# Nanobody designs against a DUF59 domain-containing protein from Lactobacillales

Target sequence: MSDSLNELPTEQQIMNERILEQLELVIDPELGIDIVNLGLVYQVEYREQNIAYVLMTLTTPACPLADIIFDEVDKAVKSLEEVDEVELELSFYPPWQPDRMSRYARIALGFSG

Starting nanobody, numbered sequentially rather than by an antibody scheme: QVQLVESGGGVVQTGDSLMLSCTVSGHTSSIEAYGWFRQTPRKQREFVAAIRTKYRITIYGNSVKGRFTVSRDNAKNMVYLRMNSLKPEDTAVYFCAVGKKWNPNPVPPSLWDYWGQGTQVTVSS

In silico complex, binder last:
């Protein structure tokens, strides 16, 4: 079987996927859909010193329930034994739009799916 | 009631790194956010970076994203801006600011309650 190991995930890729899986447990309290399916998570990266980096947005900068989301992100990602700290970067560029949602989320929320 | 003092500015070459510090003193218990802005003589103050005291949340301006890192030392009431891969366009007076309230859109200077005097950063080509 010839592949240049191009399909084997690196340790970082494995940890990035595990971080994403924990973020799928974080439900937006207004929309009832997890923040990954909503397209709010732009990037994750497992970094040195057991730091999990999360680049994310909100559907609006004025989201009044954002602290609930931030608390749940911190708790969910820190449930991984390999993560000591979560560093969250909040970005509104590019602006979130509904087309960032998964097909499942768009259908669940009544967009053309 | 809150005093901010920036340090670490100077003249550097394109591609260099520089770290700015801001010492925050006075009545600091109500501070929810620390930030950095910069200004050139003919422009409005431009948002550079912010860090929330709760949850270690950071926000960066688009022109510095990926090159600058904001951090803080809670024990010393200090906030830092590490600037990597500096460009001539980064030449400005850099101001430290604090806000009593965190805002997820920290760009408007009017959201910030106290300001430092600024420190000059000059990046030559």
């Amino acid at each position: 079987m010839s592949d240049s190991l191009n399909e084997l995930p690196t340790e970082q890729q494995i940890m990035n996927e595990r971080i994403l899986e924990q973020l799928e447990l974080v439900i937006d309290p207004e929309l009832g859909i997890d923040i990954v399916n909503l397209g709010l998570v732009y990037q994750v990266e497992y970094r040195e010193q057991n730091i999990a980096y999360v680049l994310m947005t909100l559907t609006t900068p004025a989201c009044p329930l954002a602290d609930i989301i931030f608390d749940e992100v911190d708790k969910a990602v820190k449930s991984l034994e390999e993560v000591d700290e979560v560093e969250l970067e909040l970005s509104f560029y590019p602006p979130w739009q509904p087309d960032r949602m998964s097909r499942y989320a768009r259908i669940a929320l009544g967009f053309s799916g | 009631q809150v005093q901010l003092v920036e340090s670490g500015g100077g003249v550097v070459q394109t591609g260099d790194s520089l770290m700015l510090s801001c010492t925050v003193s006075g009545h600091t218990s109500s501070i929810e956010a620390y930030g950095w802005f910069r200004q050139t003589p003919r422009k409005q103050r431009e948002f550079v970076a912010a860090i929330r005291t709760k949850y270690r949340i950071t926000i960066y301006g688009n022109s510095v994203k990926g090159r600058f890192t904001v951090s803080r030392d809670n024990a010393k009431n200090m906030v830092y801006l590490r600037m990597n891969s500096l460009k001539p366009e980064d030449t400005a007076v850099y101001f430290c600011a604090v806000g009593k309230k965190w805002n997820p859109n920290p760009v408007p200077p009017s959201l910030w309650d106290y300001w430092g005097q600024g420190t000059q950063v000059t990046v030559s080509s």

All structures and effects here are computed, not measured, with each effect coming from a comparison of predicted interfaces.

## CDR3 and the target's P61 loop

Is K100->D/N105->Y a good idea or a bad idea for binding?

Prediction: Neither, really. Modelled binding holds about steady. Position 100 in the binder's CDR3 has no lasting contact with the target as either lysine or aspartate. Binder N105 only grazes target P61, whereas tyrosine rests against it. Aromatic rings often pair well with proline, but this contact brings no clear benefit. The starting nanobody remains the reference, the best design so far.

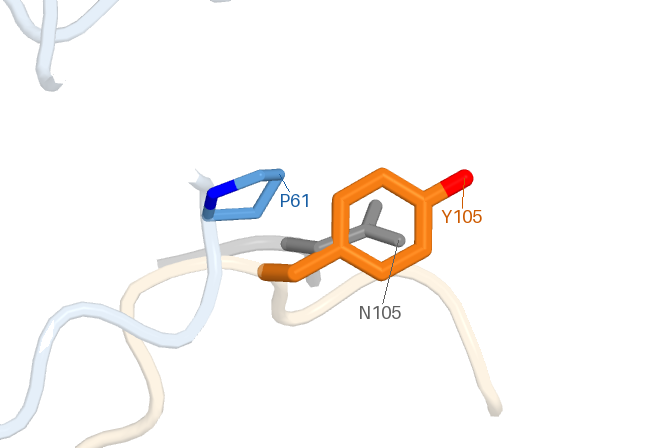
N105->Y beside target P61, with the old side chain in gray, the new one in orange and target residues in blue. The close-ups each come from a single predicted structure, whose polar contacts are dashed; the description keeps to bonds found in a majority of the models.

## CDR2 and the helix around target F70

Does T53->S/Y55->G/W102->F/N103->Y make the binder bind the target better?

Prediction: No, it is expected to bind far worse. In the reference, Y55 in CDR2 lies against the target's helix at F70 and D71. Binder W102 just brushes target L90, and binder T53 and N103 make no steady contact. The variant cannot be placed reliably, so its contacts are unknown. Glycine removes the ring and loosens the backbone, a plausible cost, though the other substitutions may contribute.

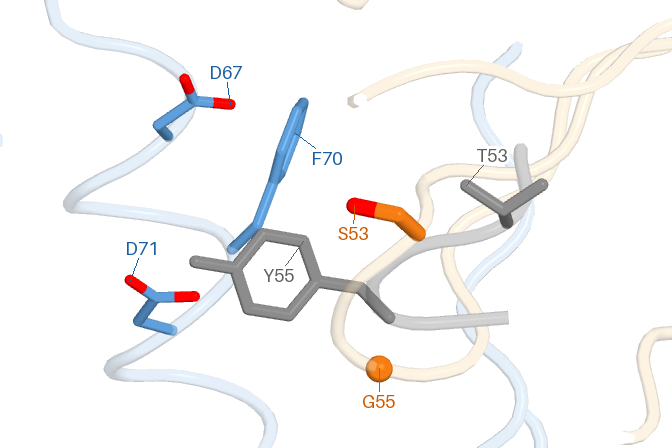
Y55->G and T53->S, shown with target D67, F70 and D71.

Is binding worse or better with R52->S/T53->S/Y55->K/N105->Y?

Prediction: Neither; it is essentially unchanged. Serine gives up the salt bridge from binder R52 to target D67, while position 53 stays out of contact. Binder K55 loses the tyrosine's contact with target F70 but forms a salt bridge with D71. Binder Y105 meets target P61 and F92, and binder I59 also reaches F92. Gains and losses may cancel, and the reference stays.

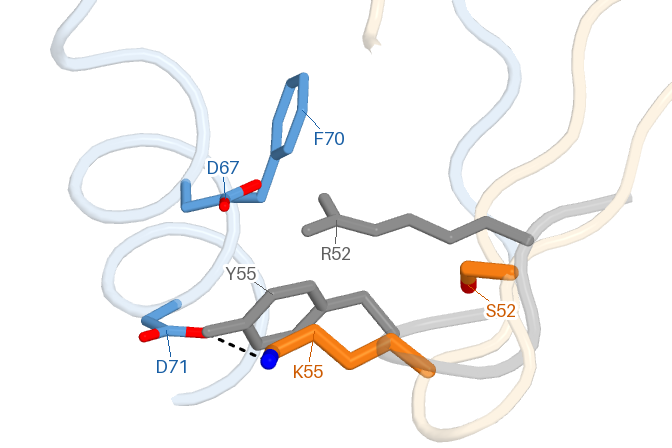
Y55->K and R52->S, shown with target D67, F70 and D71.

Does Y55->R/I57->F/I59->W/P104->V damage binding?

Prediction: It does; modelled binding suffers badly. All of these binder positions make nonpolar contacts in the reference: Y55 with target F70 and D71, I57 with F70 and L88, I59 with L90, and P104 with F92. No dependable arrangement emerges for the variant. Bulky rings may not fit where the isoleucines sit, and losing proline may relax CDR3, but these effects cannot be separated.

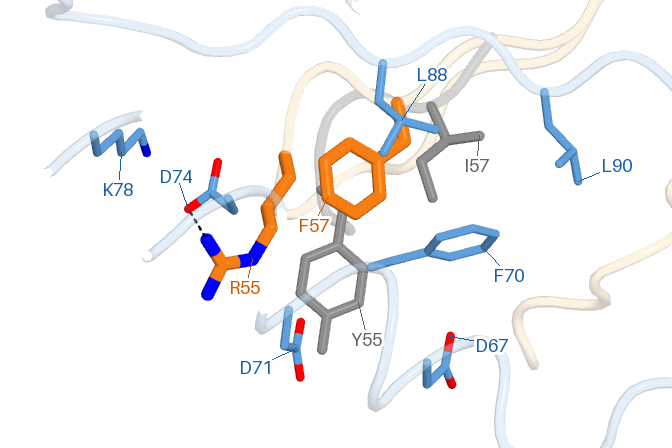
Y55->R and I57->F among target residues including F70, D71, L88 and L90.

## CDR2 along the target's strand

Would you call R52->L/Y55->F/T58->V/I59->K a gain or a loss for binding?

Prediction: Seemingly a large loss, with no trustworthy model of the complex. In the reference, binder T58 forms backbone hydrogen bonds with target L88 and L90, as neighboring strands do in a sheet. Valine could keep those, and phenylalanine keeps a ring at binder position 55. However, leucine cannot replace R52's salt bridge to target D67, and binder K59 would put a charge beside the nonpolar target L90. Either could contribute.

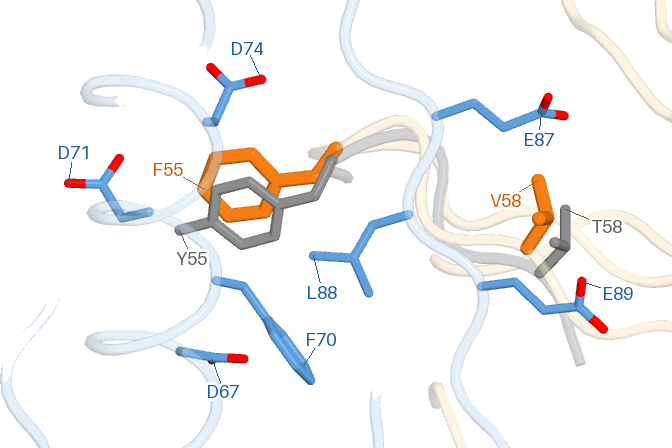
Y55->F and T58->V, shown with target F70, D71, L88, E89 and nearby residues.

Would R52->Q/Y55->S/R56->G/I59->T be a gain or a loss?

Prediction: A large loss, and again the binder's position is uncertain. The substitutions remove the charges that pair binder R52 with target D67 and binder R56 with target E85. They also shrink the side chains that cover target F70 and L90. Glycine may further unsettle position 56, whose backbone bonds to target L88. Together they probably strip away too much of CDR2's contact surface.

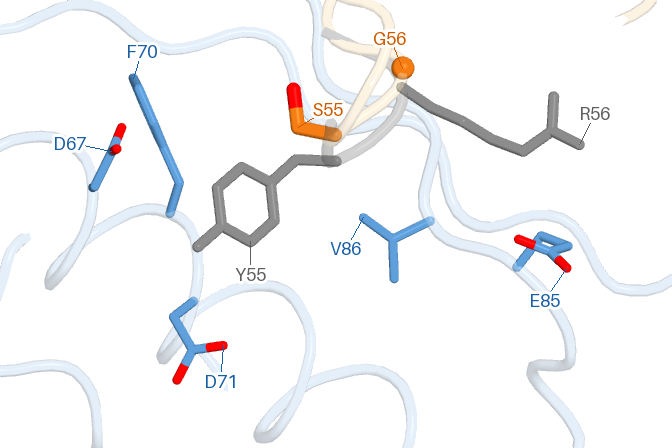
Y55->S and R56->G laid onto the reference's pose, with target D67, F70, D71, E85 and V86.

Is R56->Y a good idea or a bad one?

Prediction: A good idea; predicted affinity rises. The binder loses its salt bridge to target E85, but the tyrosine lies against E87 and keeps the backbone hydrogen bond with L88. Exposed salt bridges often contribute little because water competes for both charges, and a ring resting on the carbon stem of a glutamate may be worth more here. This substitution acts alone, so it earns the credit and joins the reference.

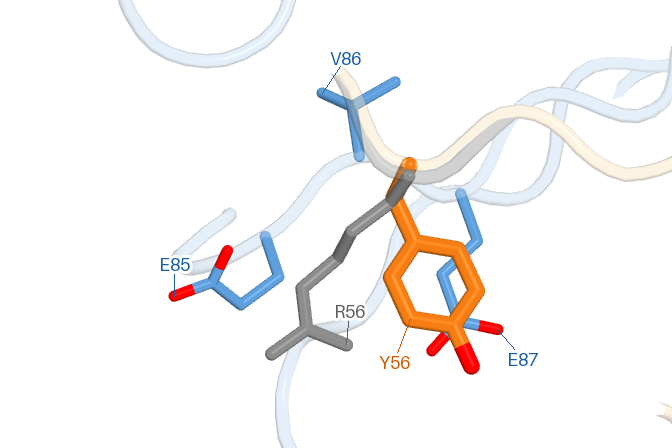
R56->Y beside target E85, V86 and E87.

Does Y55->L/T58->V/W102->F/N105->D make the binder bind better?

Prediction: Yes, computed binding goes up. Binder L55 touches target D71 and D74, where tyrosine touched F70 and D71. Binder V58 keeps the backbone bonds to target L88 and L90 and adds contact with E89; valine's branched shape generally suits a strand.

In CDR3, F102 settles against target F70, and D105 meets target P61. Binder R52 also gains a salt bridge to target D71, and binder P104 reaches target L58. No single substitution can be credited, and all are carried into the new reference.

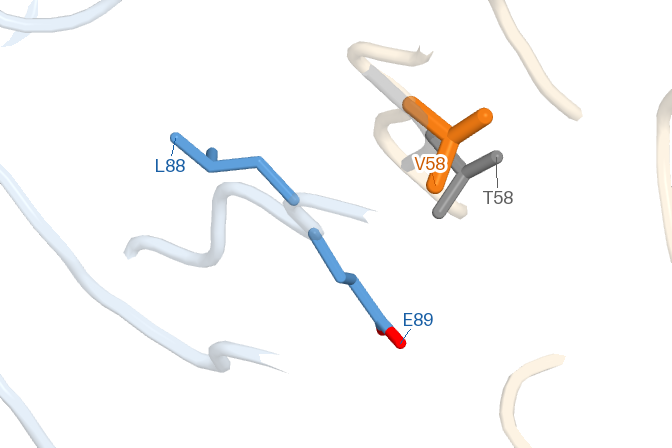
T58->V beside target L88 and E89.

Is binding worse or better with Y56->V/I59->Y?

Prediction: Much worse. Binder V56 touches target E85 and E87 and retains the backbone bond to L88, while binder Y59 still contacts target L90. Binder L55 gains target F70, and binder R52 loses its bridge to D71. These modest shifts do not explain so large a drop. Losing the ring at 56 or adding bulk at 59 could be responsible.

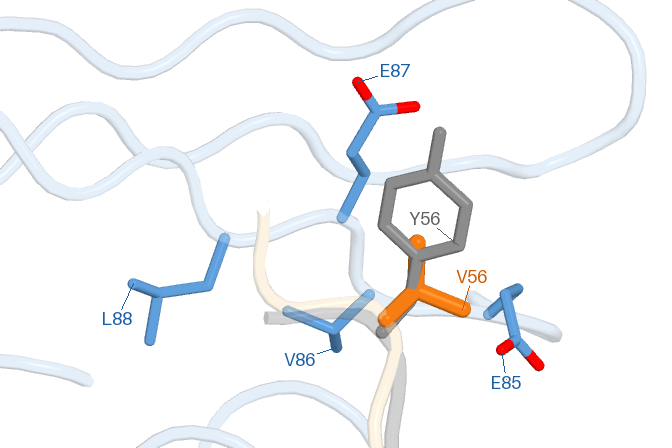
Y56->V beside target E85, V86, E87 and L88.

Does V58->I/I59->V damage binding?

Prediction: It doesn't; modelled binding is about stable. Binder I58 keeps the backbone bonds but loses contact with target E89, and binder V59 still meets target L90. Both residues remain nonpolar and branched near the backbone, which may be why the pair is tolerated. Binder L55 again gains target F70 as R52 loses its D71 bridge, so that shift alone is unlikely to explain the previous design's drop. The reference is unchanged.

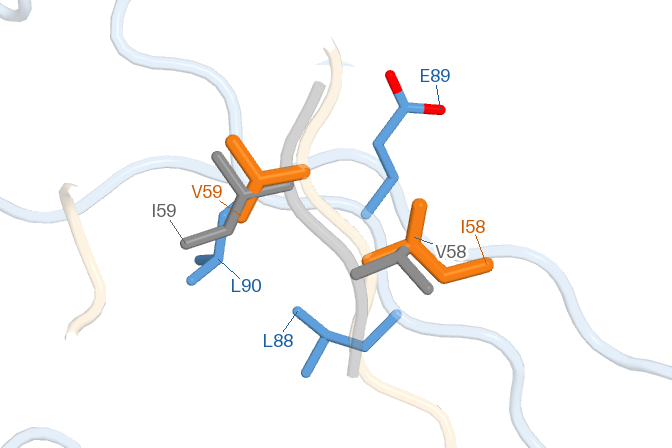
V58->I and I59->V beside target L88, E89 and L90.

Would you call Y56->W/F102->V a gain or a loss?

Prediction: Seemingly a gain. The larger ring of binder W56 spans target I51, E85 and E87, where tyrosine met only E87, and the backbone bond to L88 persists. Binder V102 no longer touches target F70, but binder R52 and L55 now do, and binder I57 reaches target L90.

The salt bridges from binder R52 to target D71 and from binder K65 to target E89 disappear. Broader packing plausibly outweighs them, though tryptophan's share is not isolated. This design becomes the reference.

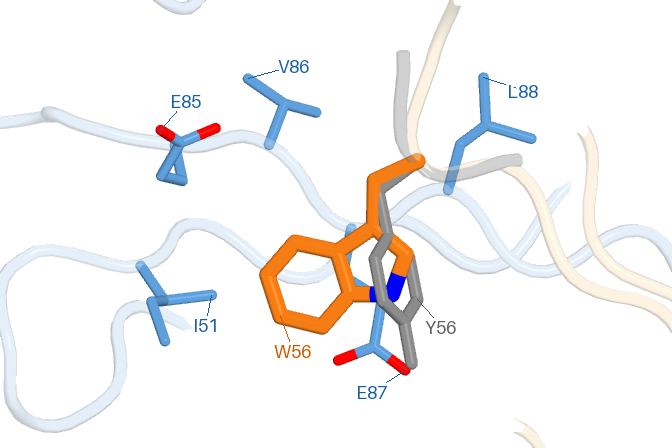
Y56->W beside target I51, E85, V86, E87 and L88.

## Where helix, strand and loop meet the binder

Would L55->N/W56->F/N103->T/D105->G be a gain or a loss?

Prediction: A large loss, with no reliable placement on the target. In the reference, binder L55 covers target F70, D71 and D74, and binder N103 touches target A62. Binder D105 contacts target P61 and F92 and makes a backbone hydrogen bond with P61. A polar residue at 55, a smaller ring at 56 and a flexible glycine at 105 could weaken several patches at once.

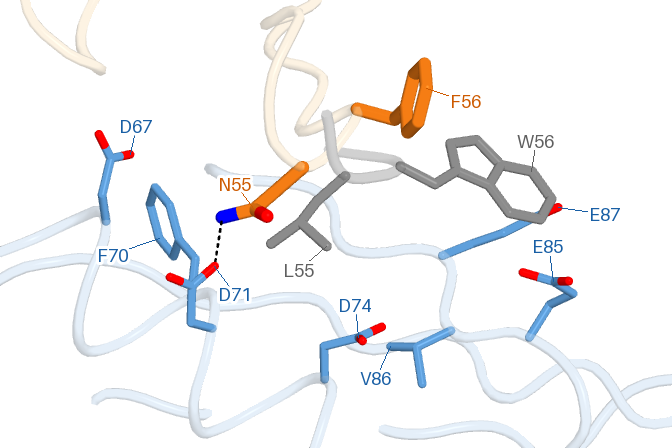
W56->F and L55->N among target residues including F70, D71, D74, E85 and E87.

Is L55->K/W56->R/V58->T/D105->Y a good idea or a bad one?

Prediction: A bad idea; predicted binding drops sharply. Salt bridges form from binder K55, R56 and K65 to target D71, E87 and E89, respectively. Yet binder position 55 loses target F70, 56 loses I51 and E85, and 58 loses E89. Binder Y105 trades the P61 contact and hydrogen bond for target L58 and L90, keeping F92. Binder I57 and P104 also lose target L90 and A62. Matching this acidic surface with positive charges apparently cannot make up for the lost fit.

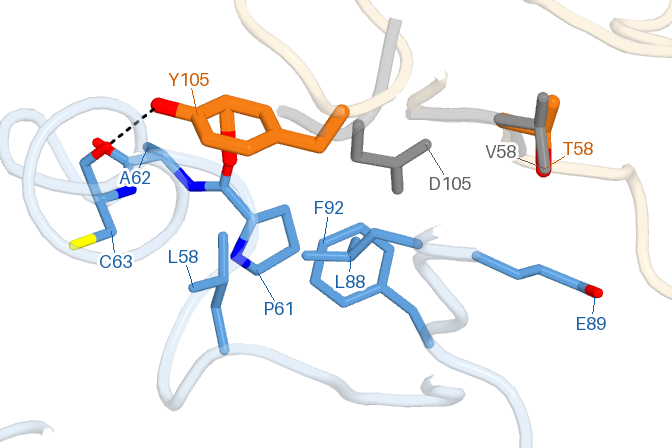
D105->Y and V58->T among target residues including L58, P61, E89 and F92.

Does L55->I/V58->L make the binder bind better?

Prediction: No, it is expected to bind far worse. Binder I55 touches the same helix residues as leucine did. The binder's new leucine at 58 keeps the backbone bonds but contacts target E87 instead of E89. Binder R52 loses target F70, and binder I57 loses target L90. Moving the branch point of these side chains may disturb how CDR2 sits, although the contacts only partly account for the size of the loss.

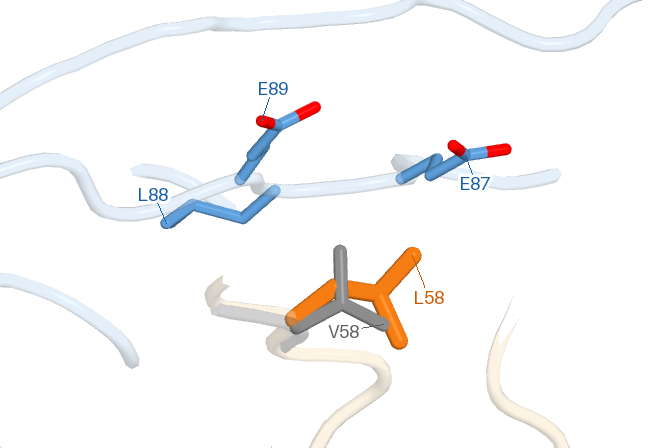
V58->L beside target E87, L88 and E89.

Is binding worse or better with W56->Y/D105->L?

Prediction: Worse. Binder Y56 retains target E87 and the backbone bond to L88 but falls short of I51 and E85. Binder L105 only skims target L90 and F92, losing aspartate's contact and backbone bond with P61. Binder I57 also leaves target L90. The result fits a preference for tryptophan at 56, but the CDR3 substitution could equally be responsible.

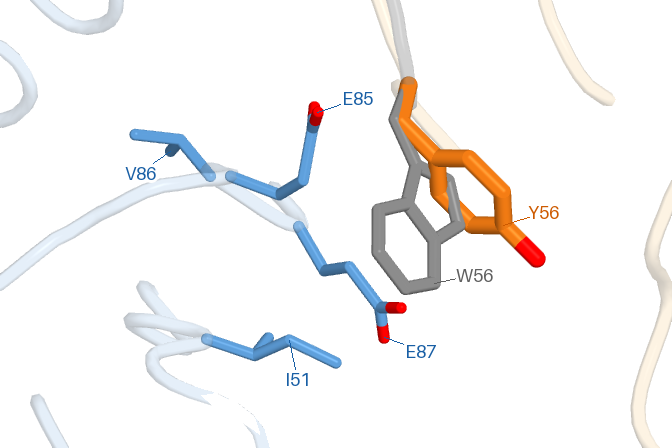
W56->Y beside target I51, E85, V86 and E87.

Does K54->R/L55->R/V58->F/D105->Y damage binding?

Prediction: It does; computed binding suffers heavily. Binder K54 forms a salt bridge with target D71, whereas R54 only grazes D67 and D71. Binder R55 takes over that bridge but loses target F70, as does binder R52. Binder F58 keeps the backbone bonds and spreads across target E87 and E89, while W56 loses target I51 and E85, perhaps crowded by the new ring. Binder Y105 exchanges target P61 and F92 for L90. Binder K65 regains its bridge to target E89, but the reference stays.

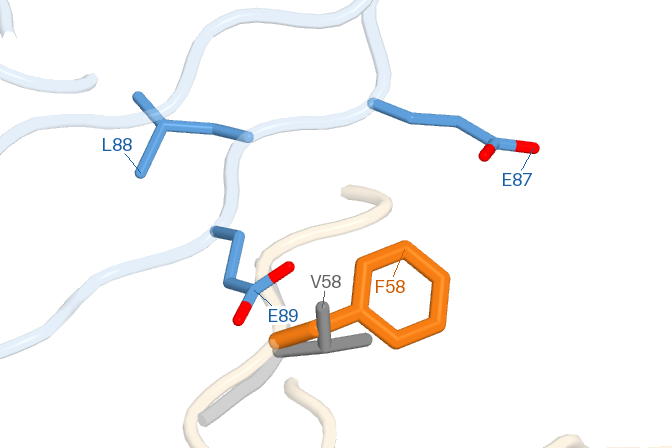
V58->F beside target E87, L88 and E89.

## What this target wants from a binder

The best design overall is the one made by Y56->W/F102->V. Relative to the start it carries Y55->L/R56->W/T58->V/W102->V/N105->D, and it is predicted to bind far better, with a confidently modelled interface.

Final sequence: QVQLVESGGGVVQTGDSLMLSCTVSGHTSSIEAYGWFRQTPRKQREFVAAIRTKLWIVIYGNSVKGRFTVSRDNAKNMVYLRMNSLKPEDTAVYFCAVGKKVNPDPVPPSLWDYWGQGTQVTVSS

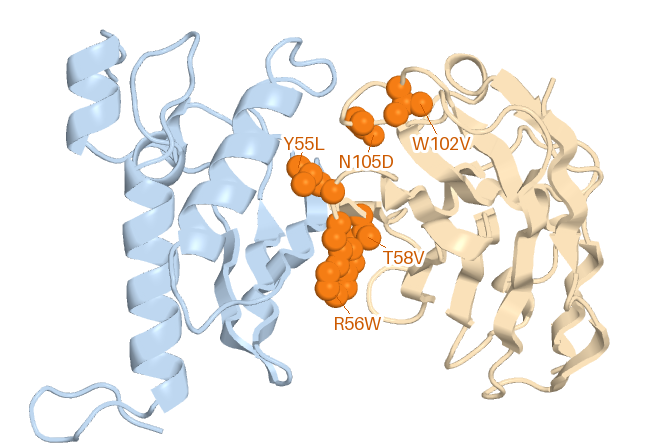
The whole final complex, with the target in pale blue, the binder in pale orange and side chains that differ from the start as orange spheres.

The predictions favor a CDR2 that pairs with the target's strand, through backbone bonds from binder positions 56 and 58 to target L88 and L90. Position 56 does best with a large aromatic side chain: tyrosine improves on arginine by itself, and tryptophan also reaches target I51. Compact, branched nonpolar residues suit binder positions 57 to 59, with isoleucine at 57, valine at 58 and isoleucine at 59, though swapping the last two is tolerated.

At the helix, the favored design places binder L55 against target F70, with R52 and K54 pairing with target D67 and D71. In CDR3, P104 nestles among target L58, P61, A62, A66 and F92, while D105 holds P61 through its backbone. Framework residues Y60, N62 and K65 meet target E89, Y93 and S91.

The predictions argue against trading close packing for extra salt bridges, stripping down CDR2 side chains, using leucine or phenylalanine at binder position 58, and putting bulky or polar residues at 59. These cautions come from combined substitutions, so each is less certain than the preference for tyrosine over arginine at 56.